Design review of a minibinder against a DUF192 domain-containing protein

The target was a DUF192 domain-containing protein from Chitinophagaceae, possibly a single domain of the full protein.

Target sequence: MNKLVITFCILLLSSVASAQPTEVQAKKLQGYFFSGSDAMLKDGPNCFVITKKQEFEKLFGKGRADTPNFSKEWMLVLLMPATKKDIQLEFNRISMKAGTFVEVYCDFNKLRGKMLTYETNPIAVCTIPRFEKVKTINFYEERKKGLELVTSVEVKH

Starting binder, 65 residues: HDDDDHDDDSRRHLSSSERRILERLAEIAHHMFRFLRRHGDDGEASQAMKNFLQDLMYVLRRQLQ

In silico complex, binder last:
């Protein structure tokens, strides 16, 4: 009699369904410019998770009316070192995995036009809801050849 | 204007000379912002100027897109 096998299969199906990735709704924001120390940035892609006002102020300065409500939201930031290249950074998609991981898929290589006559720090910013059970946010670069992990950030609640 | 050959609404307001002026203004705004970021103090006036320059840089970026 295969009642144990049927019960086990039902349990397996339930586990797979509950582990499926779900889309995280992000609010993309405009008008943010890097105001922090150049020493905060590495060569290549930089990714930040901002959960507190003090962290926001290190990147963007004090007294901004557009400071997120960090009791309800987290801010995700993509940044590059100073360059004259007009790079458009993008959040391609964001998903939740296993209820504890947020997976952020990014483009760091889209050029918009000709070289600028001045240096900028290319930047992209979004907010996502605060998730009490999320422990880790992983940032990936999407390439034709696949995904490359840029950084993994542990979230402090 | 003789340099505007597009029917697209996104660019109907800029001549070649207007674009050049806005690009120069963007260059100046970005240089000032970087100077204040690197050399400015944390005072209210310095921060207000940086916030103004951020708004200006954003508006100019949108006009030039």
């Amino acid at each position: 009699m295969n009642k144990l096998v049927i019960t086990f299969c039902i349990l397996l199906l339930s586990s797979v369904a509950s582990a499926q990735p779900t889309e995280v709704q992000a609010k993309k924001l405009q008008g943010y410019f890097f105001s922090g120390s150049d020493a905060m940035l590495k060569d290549g892609p930089n990714c930040f998770v901002i959960t507190k006002k003090q962290e926001f102020e290190k990147l963007f300065g004090k007294g901004r009316a557009d400071t997120p409500n960090f009791s309800k939201e987290w801010m995700l930031v993509l940044l590059m070192p100073a360059t004259k290249k007009d790079i458009q950074l993008e959040f391609n998609r964001i998903s939740m995995k296993a209820g504890t991981f947020v997976e952020v898929y990014c483009d760091f290589n889209k050029l918009r036009g000709k070289m600028l006559t001045y240096e900028t720090n290319p930047i992209a910013v979004c907010t996502i809801p605060r998730f009490e059970k999320v422990k880790t946010i992983n940032f990936y670069e999407e390439r034709k050849k696949g995904l490359e992990l840029v950084t993994s950030v542990e979230v402090k609640h | 204007h003789d340099d505007d050959d597009h029917d697209d609404d996104s660019r109907r307001h800029l001549s070649s000379s207007e674009r050049r002026i806005l690009e120069r203004l963007a260059e100046i705004a970005h240089h000032m912002f970087r100077f204040l970021r690197r050399h400015g103090d944390d005072g209210e006036a310095s921060q207000a100027m940086k916030n103004f320059l951020q708004d200006l840089m954003y508006v100019l970026r949108r006009q030039l897109q």

The site consisted mostly of loops. The binder's first helix lay against target F33, F34, S35 and Y118 and the acidic D38 and E119, while its second helix met target Q30, G31, F33, K62 and R64. All structures and outcomes here were computed, and none was tested experimentally. Each mutant was compared with its parent, the best design up to that point.

1. R37→Y and Q54→Y changed both helices. Binder R37 had packed against target F34 and S35, formed a salt bridge with D38, and hydrogen-bonded to N121 and the F34 backbone. Binder Q54 had touched target F33 and hydrogen-bonded to R64. The mutant was expected to be a far weaker binder. It could not be placed reliably, perhaps because rigid rings could not reproduce those polar contacts.

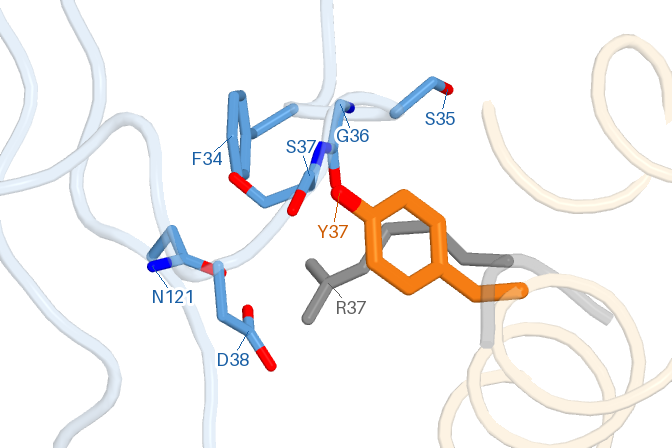
R37→Y laid onto the parent's pose near target F34, D38 and N121, with the old side chain gray, the new one orange and target residues blue. Each close-up shows one of several predicted models, with close polar atoms joined by dashes; the discussion ignores those that don't recur across predictions.

2. R37→E reversed the charge facing target D38, and Y58→F removed the hydroxyl from a ring lying against target Q30, G31 and F33. A much weaker binder was predicted, with no dependable pose. Repulsion from target D38 was a plausible cause, although the two mutations were not separated.

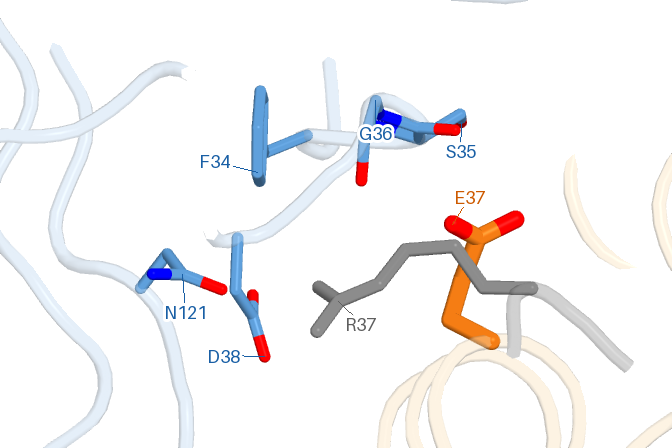
R37→E beside target F34, S35, D38 and N121.

3. R34→K altered the salt-bridge partner of target E119, while R37→Y replaced that of target D38. This pair was also expected to bind far more weakly, and its placement was uncertain. Lysine kept the positive charge, so losing binder R37 seemed the likelier problem.

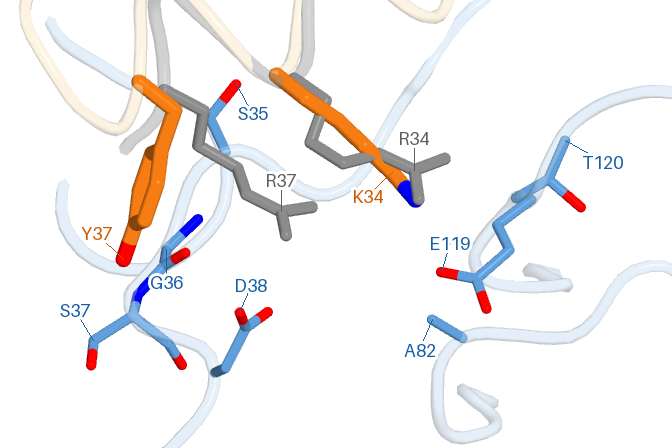
R37→Y and R34→K on the parent's pose, near target D38 and E119.

4. R34→H replaced the arginine paired with target E119, and Q65→R changed the terminal residue, which had hydrogen-bonded to target R112. Expected binding was about the same, and the parent stayed. Histidine bonded to the target E119 backbone, suggesting that this salt bridge was replaceable. Binder R65 sat near the like charge of target R112, R37 lost its hydrogen bonds to target F34 and N121, and Q47 stopped packing against target K62, all at little apparent net cost.

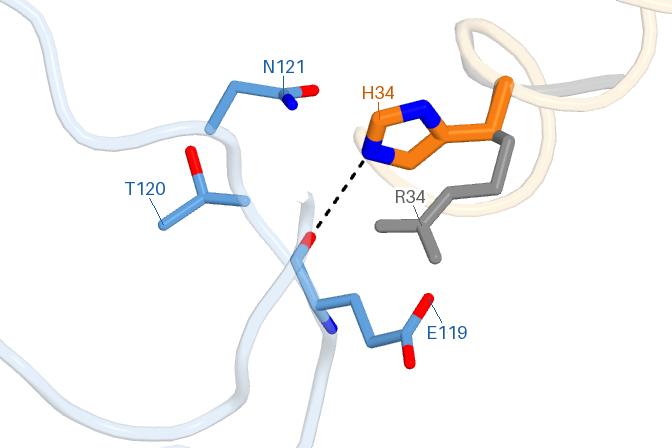
R34→H beside target E119, T120 and N121.

5. A26→Y enlarged a residue that grazed target Y118. Q47→M replaced one that lay against target G61 and K62 and bonded to the K62 backbone. The mutant was expected to be a weaker binder and had no reliable pose. Either crowding near target Y118 or the loss of the glutamine's hydrogen bond could have contributed.

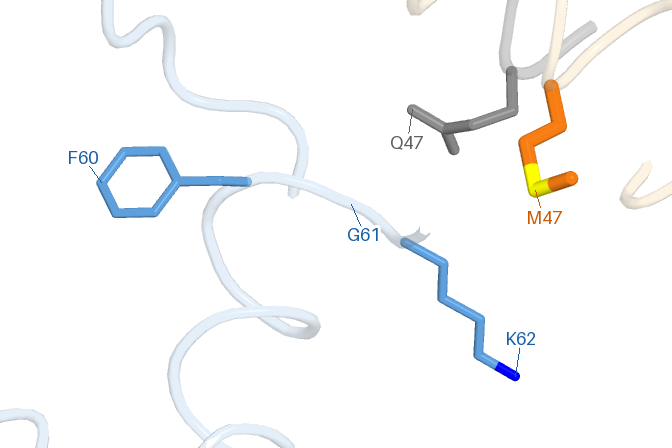
Q47→M beside target F60, G61 and K62.

6. D3→W, A26→L, E27→A and R61→E came together. Binder D3 had no lasting contact, A26 and E27 met target Y118 (A26 only faintly), and R61 brushed target T120. The result was expected to be a stronger binder and became the parent. Binder L26 and A27 both packed against target Y118 and E61 against target F33, while W3 stayed free and Q47 lost its packing on target K62. A less polar surface may have suited the target's tyrosine ring, but no single mutation could be credited.

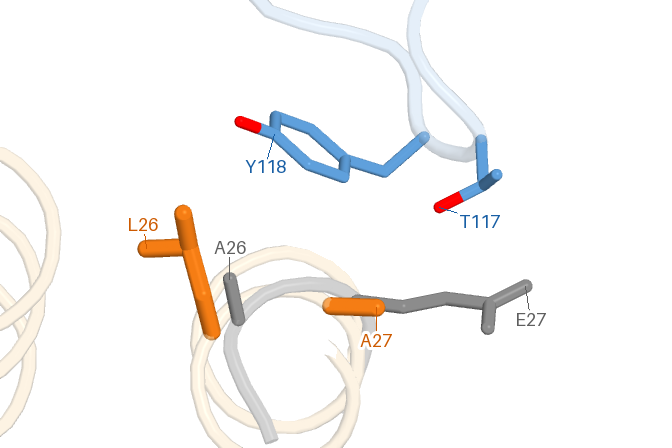
E27→A and A26→L beside target T117 and Y118.

7. L26→P and A27→G changed residues against target Y118, F33→D replaced a ring on target F33, F34 and S35, and E61→R reverted a contact with target F33. The prediction was a far weaker binder without a settled pose. Proline and glycine probably destabilized the helix, and aspartate would have put a charge against aromatic surface.

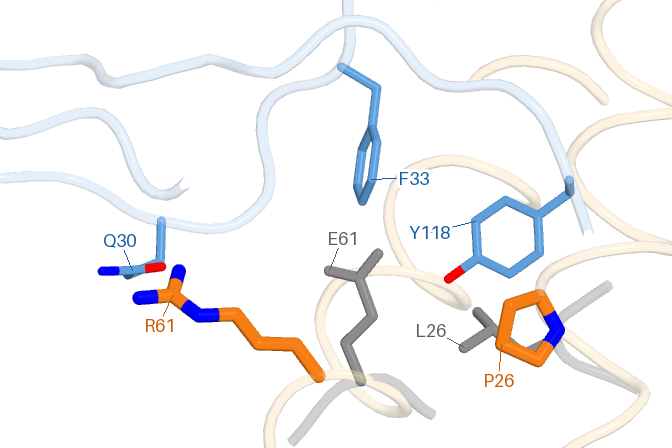
E61→R and L26→P on the parent's pose, near target Q30, F33 and Y118.

8. E23→D shortened a residue with no steady contact, and H30→Y enlarged one touching target F33 and Y118. Much weaker binding was expected. Binder Y30 kept both contacts and added target T120, D23 grazed target T117 and Y118, and H31 lost its packing against target Y118. The larger ring may have disturbed its neighbors in this parent.

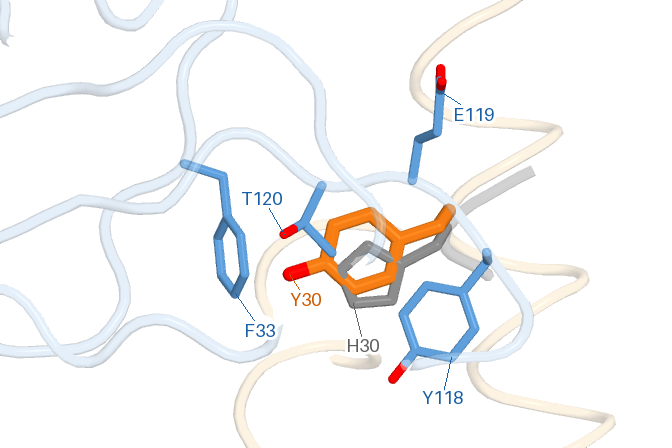
H30→Y among target F33, Y118 and T120.

9. H30→Y, at the contact with target F33 and Y118, was paired with Q47→N, at a residue now only skimming target G61 and K62. This too was expected to be a far weaker binder. Tyrosine again added target T120, and asparagine lightly touched target K62. These small contact changes did not explain the size of the loss.

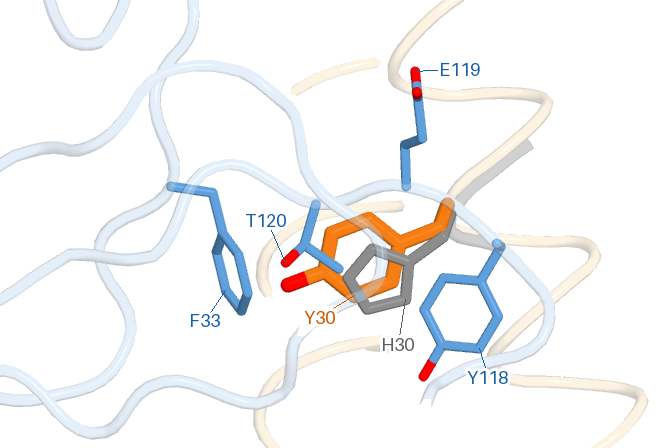
H30→Y beside target F33, Y118, E119 and T120.

10. A27→E, Q54→Y, D55→Q and Y58→W were combined. Binder A27 had touched target Y118, Q54 had lain against target F33 and R64, D55 had formed a salt bridge with target R64, and Y58 had covered target Q30, G31 and F33. Expected binding fell sharply, and no trustworthy pose emerged. Larger rings and a lost charge pair may have spoiled the second helix's fit.

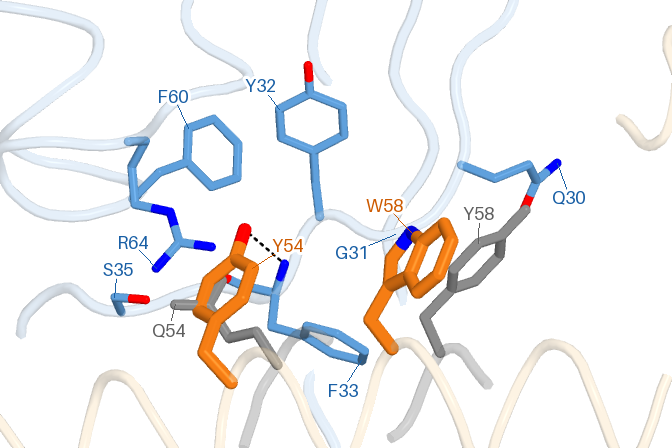
Q54→Y and Y58→W near target Q30, G31, F33 and R64.

11. A27→I, N51→L, Q54→R and E61→A changed residues that respectively touched target Y118, brushed target K62 to R64, lay against target F33 and R64, and met target F33. The mutant was expected to be a much weaker binder. Its position was unresolved, but arginine at binder position 54 could have been both too long and repelled by target R64.

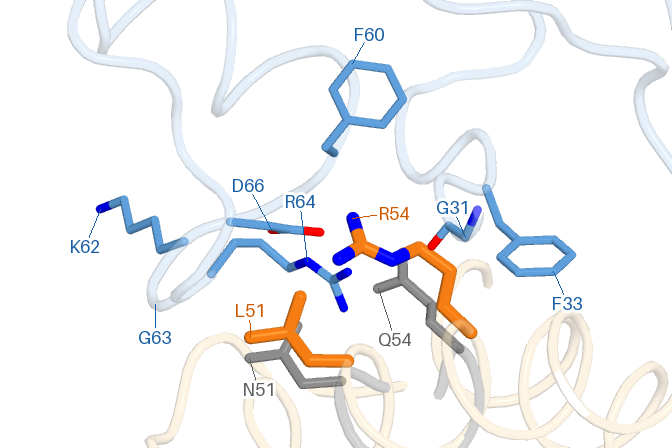
Q54→R and N51→L on the parent's pose, near target F33, K62 and R64.

12. A27→F added a ring where alanine met target Y118, and F33→Y added a hydroxyl to the ring on target F33, F34 and S35. A weaker binder was expected. Tyrosine kept that packing and bonded to the target F33 and F34 backbones, while binder F27 shifted to target T117. However, binder H30 lost target F33, H31 lost its packing on target Y118, and R37 lost its bond to target F34. The added bulk apparently cost more than the new bonds returned.

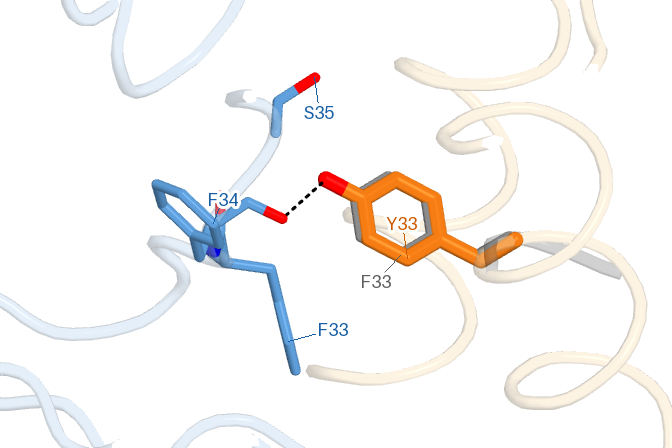
Binder F33→Y against target F33, F34 and S35.

13. F33→M replaced the same ring on target F33, F34 and S35, and Q63→L changed a residue with no lasting contact. Expected to be a stronger binder, this mutant became the parent. Methionine packed only against target S35, and leucine stayed clear. Binder N51 gained a backbone hydrogen bond with target R64 and Q54 bonded to the target F60 backbone, though R37 lost its bond to target F34. A flexible side chain may have let the second helix settle, but an effect of binder L63 could not be excluded.

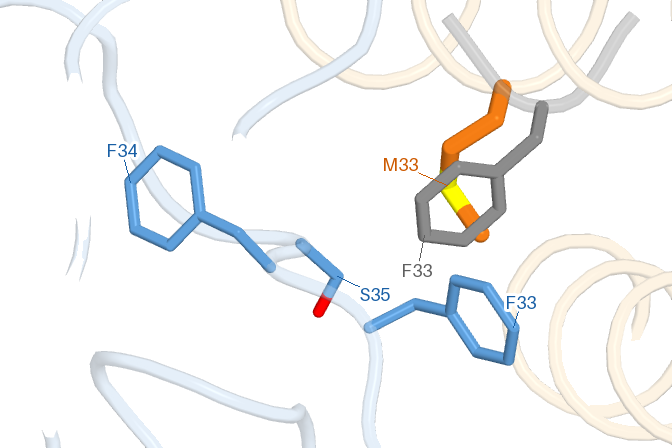
Binder F33→M against target F33, F34 and S35.

14. R34→N replaced the salt-bridge partner of target E119, and Y58→G removed the side chain covering target Q30, G31 and F33. The prediction was a stronger binder, and both mutations were carried forward. Asparagine bonded to the target E119 backbone while binder R38 took over the salt bridge. Glycine only skimmed target G31 and F33, binder Q54 gained a bond to the target F33 backbone, and L26 lost its packing on target Y118. Smaller side chains perhaps made room for better polar contacts.

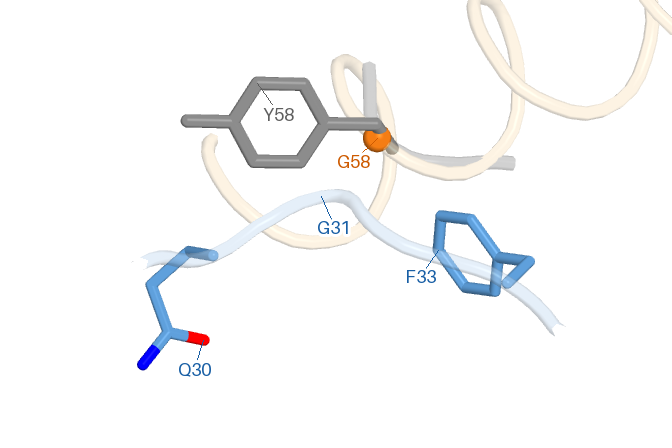
Y58→G beside target Q30, G31 and F33.

15. H30→Y and Q47→N were made in the new parent, where histidine touched target F33 and Y118 and glutamine grazed target K62. The mutant was expected to bind about equally well, and the parent was retained. Tyrosine again added target T120, while asparagine had no steady contact. The same pair had been costly in mutant 9, so its effect seemed to depend on the surrounding sequence.

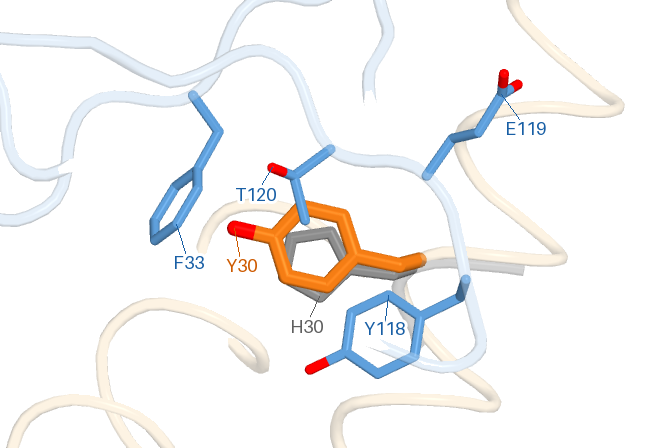
H30→Y near target F33, Y118 and T120.

16. N34→V, R37→E, R38→K and E61→Q were made together. Binder N34 had bonded to the target E119 backbone, R37 had engaged target F34, S35, G36 and D38, R38 had paired with target D38 and E119, and E61 had touched target F33. A far weaker binder was expected, and no reliable pose was found. As in mutant 2, a carboxylate facing target D38 was the leading suspect.

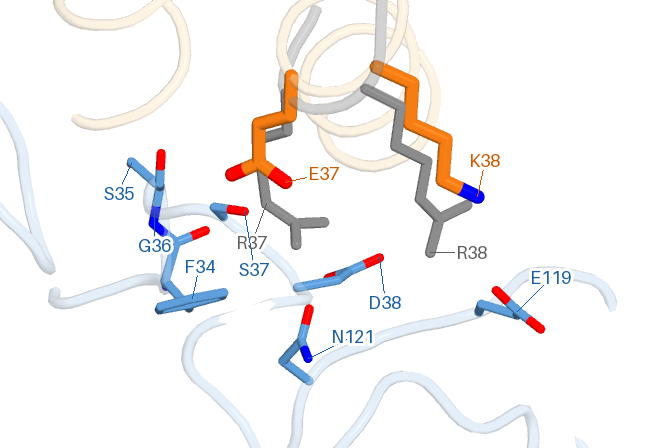
R37→E and R38→K near target G36, D38 and E119.

17. A27→V, K50→T, Q54→W and E61→Y spanned both helices. Binder A27 had met target Y118, K50 had brushed target S35, and E61 had touched target F33. Binder Q54 had bonded to the target F33 and F60 backbones and packed against F33 and R64. The mutant was expected to bind much more weakly and could not be placed with confidence. Tryptophan probably could not match glutamine's fit, though the other mutations may have contributed.

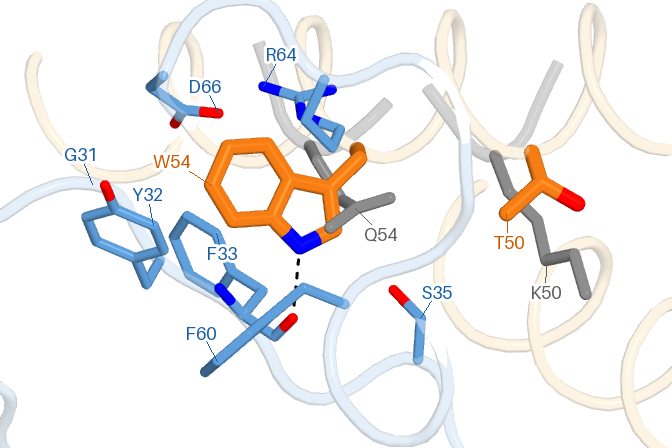
Q54→W and K50→T near target F33, S35, F60 and R64.

Mutant 14 was the best design overall. It had a confidently modelled interface and was expected to be a far stronger binder than the start. It carried D3→W, A26→L, E27→A, F33→M, R34→N, Y58→G, R61→E and Q63→L.

Final binder: HDWDDHDDDSRRHLSSSERRILERLLAIAHHMMNFLRRHGDDGEASQAMKNFLQDLMGVLERLLQ

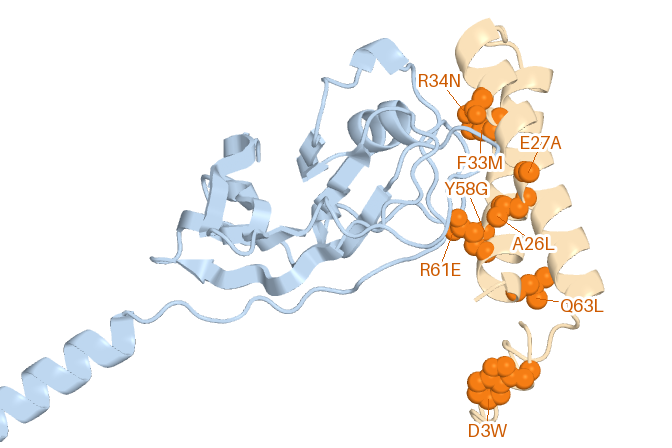
The final complex, with the target pale blue, the binder pale orange and side chains that differ from the start as orange spheres.

The predictions favored a binder with arginines at 37 and 38 facing target D38 and E119, and a glutamine at 54 bonding to the target F33 and F60 backbones. Every mutant that replaced binder R37 or Q54 was expected to be far weaker, although neither was changed alone. Polar support came from binder N34 at the target E119 backbone and from N51 and D55 at target R64. Binder A27, H30 and H31 packed against target Y118, while H30, M57 and E61 gathered around target F33.

Modest side chains were also favored, with alanine at binder position 27, methionine at 33 and glycine at 58, each introduced alongside other mutations. The predictions argued against acidic or aromatic residues at 37, large rings or arginine at 54, added bulk at 27, and helix breakers at 26 and 27.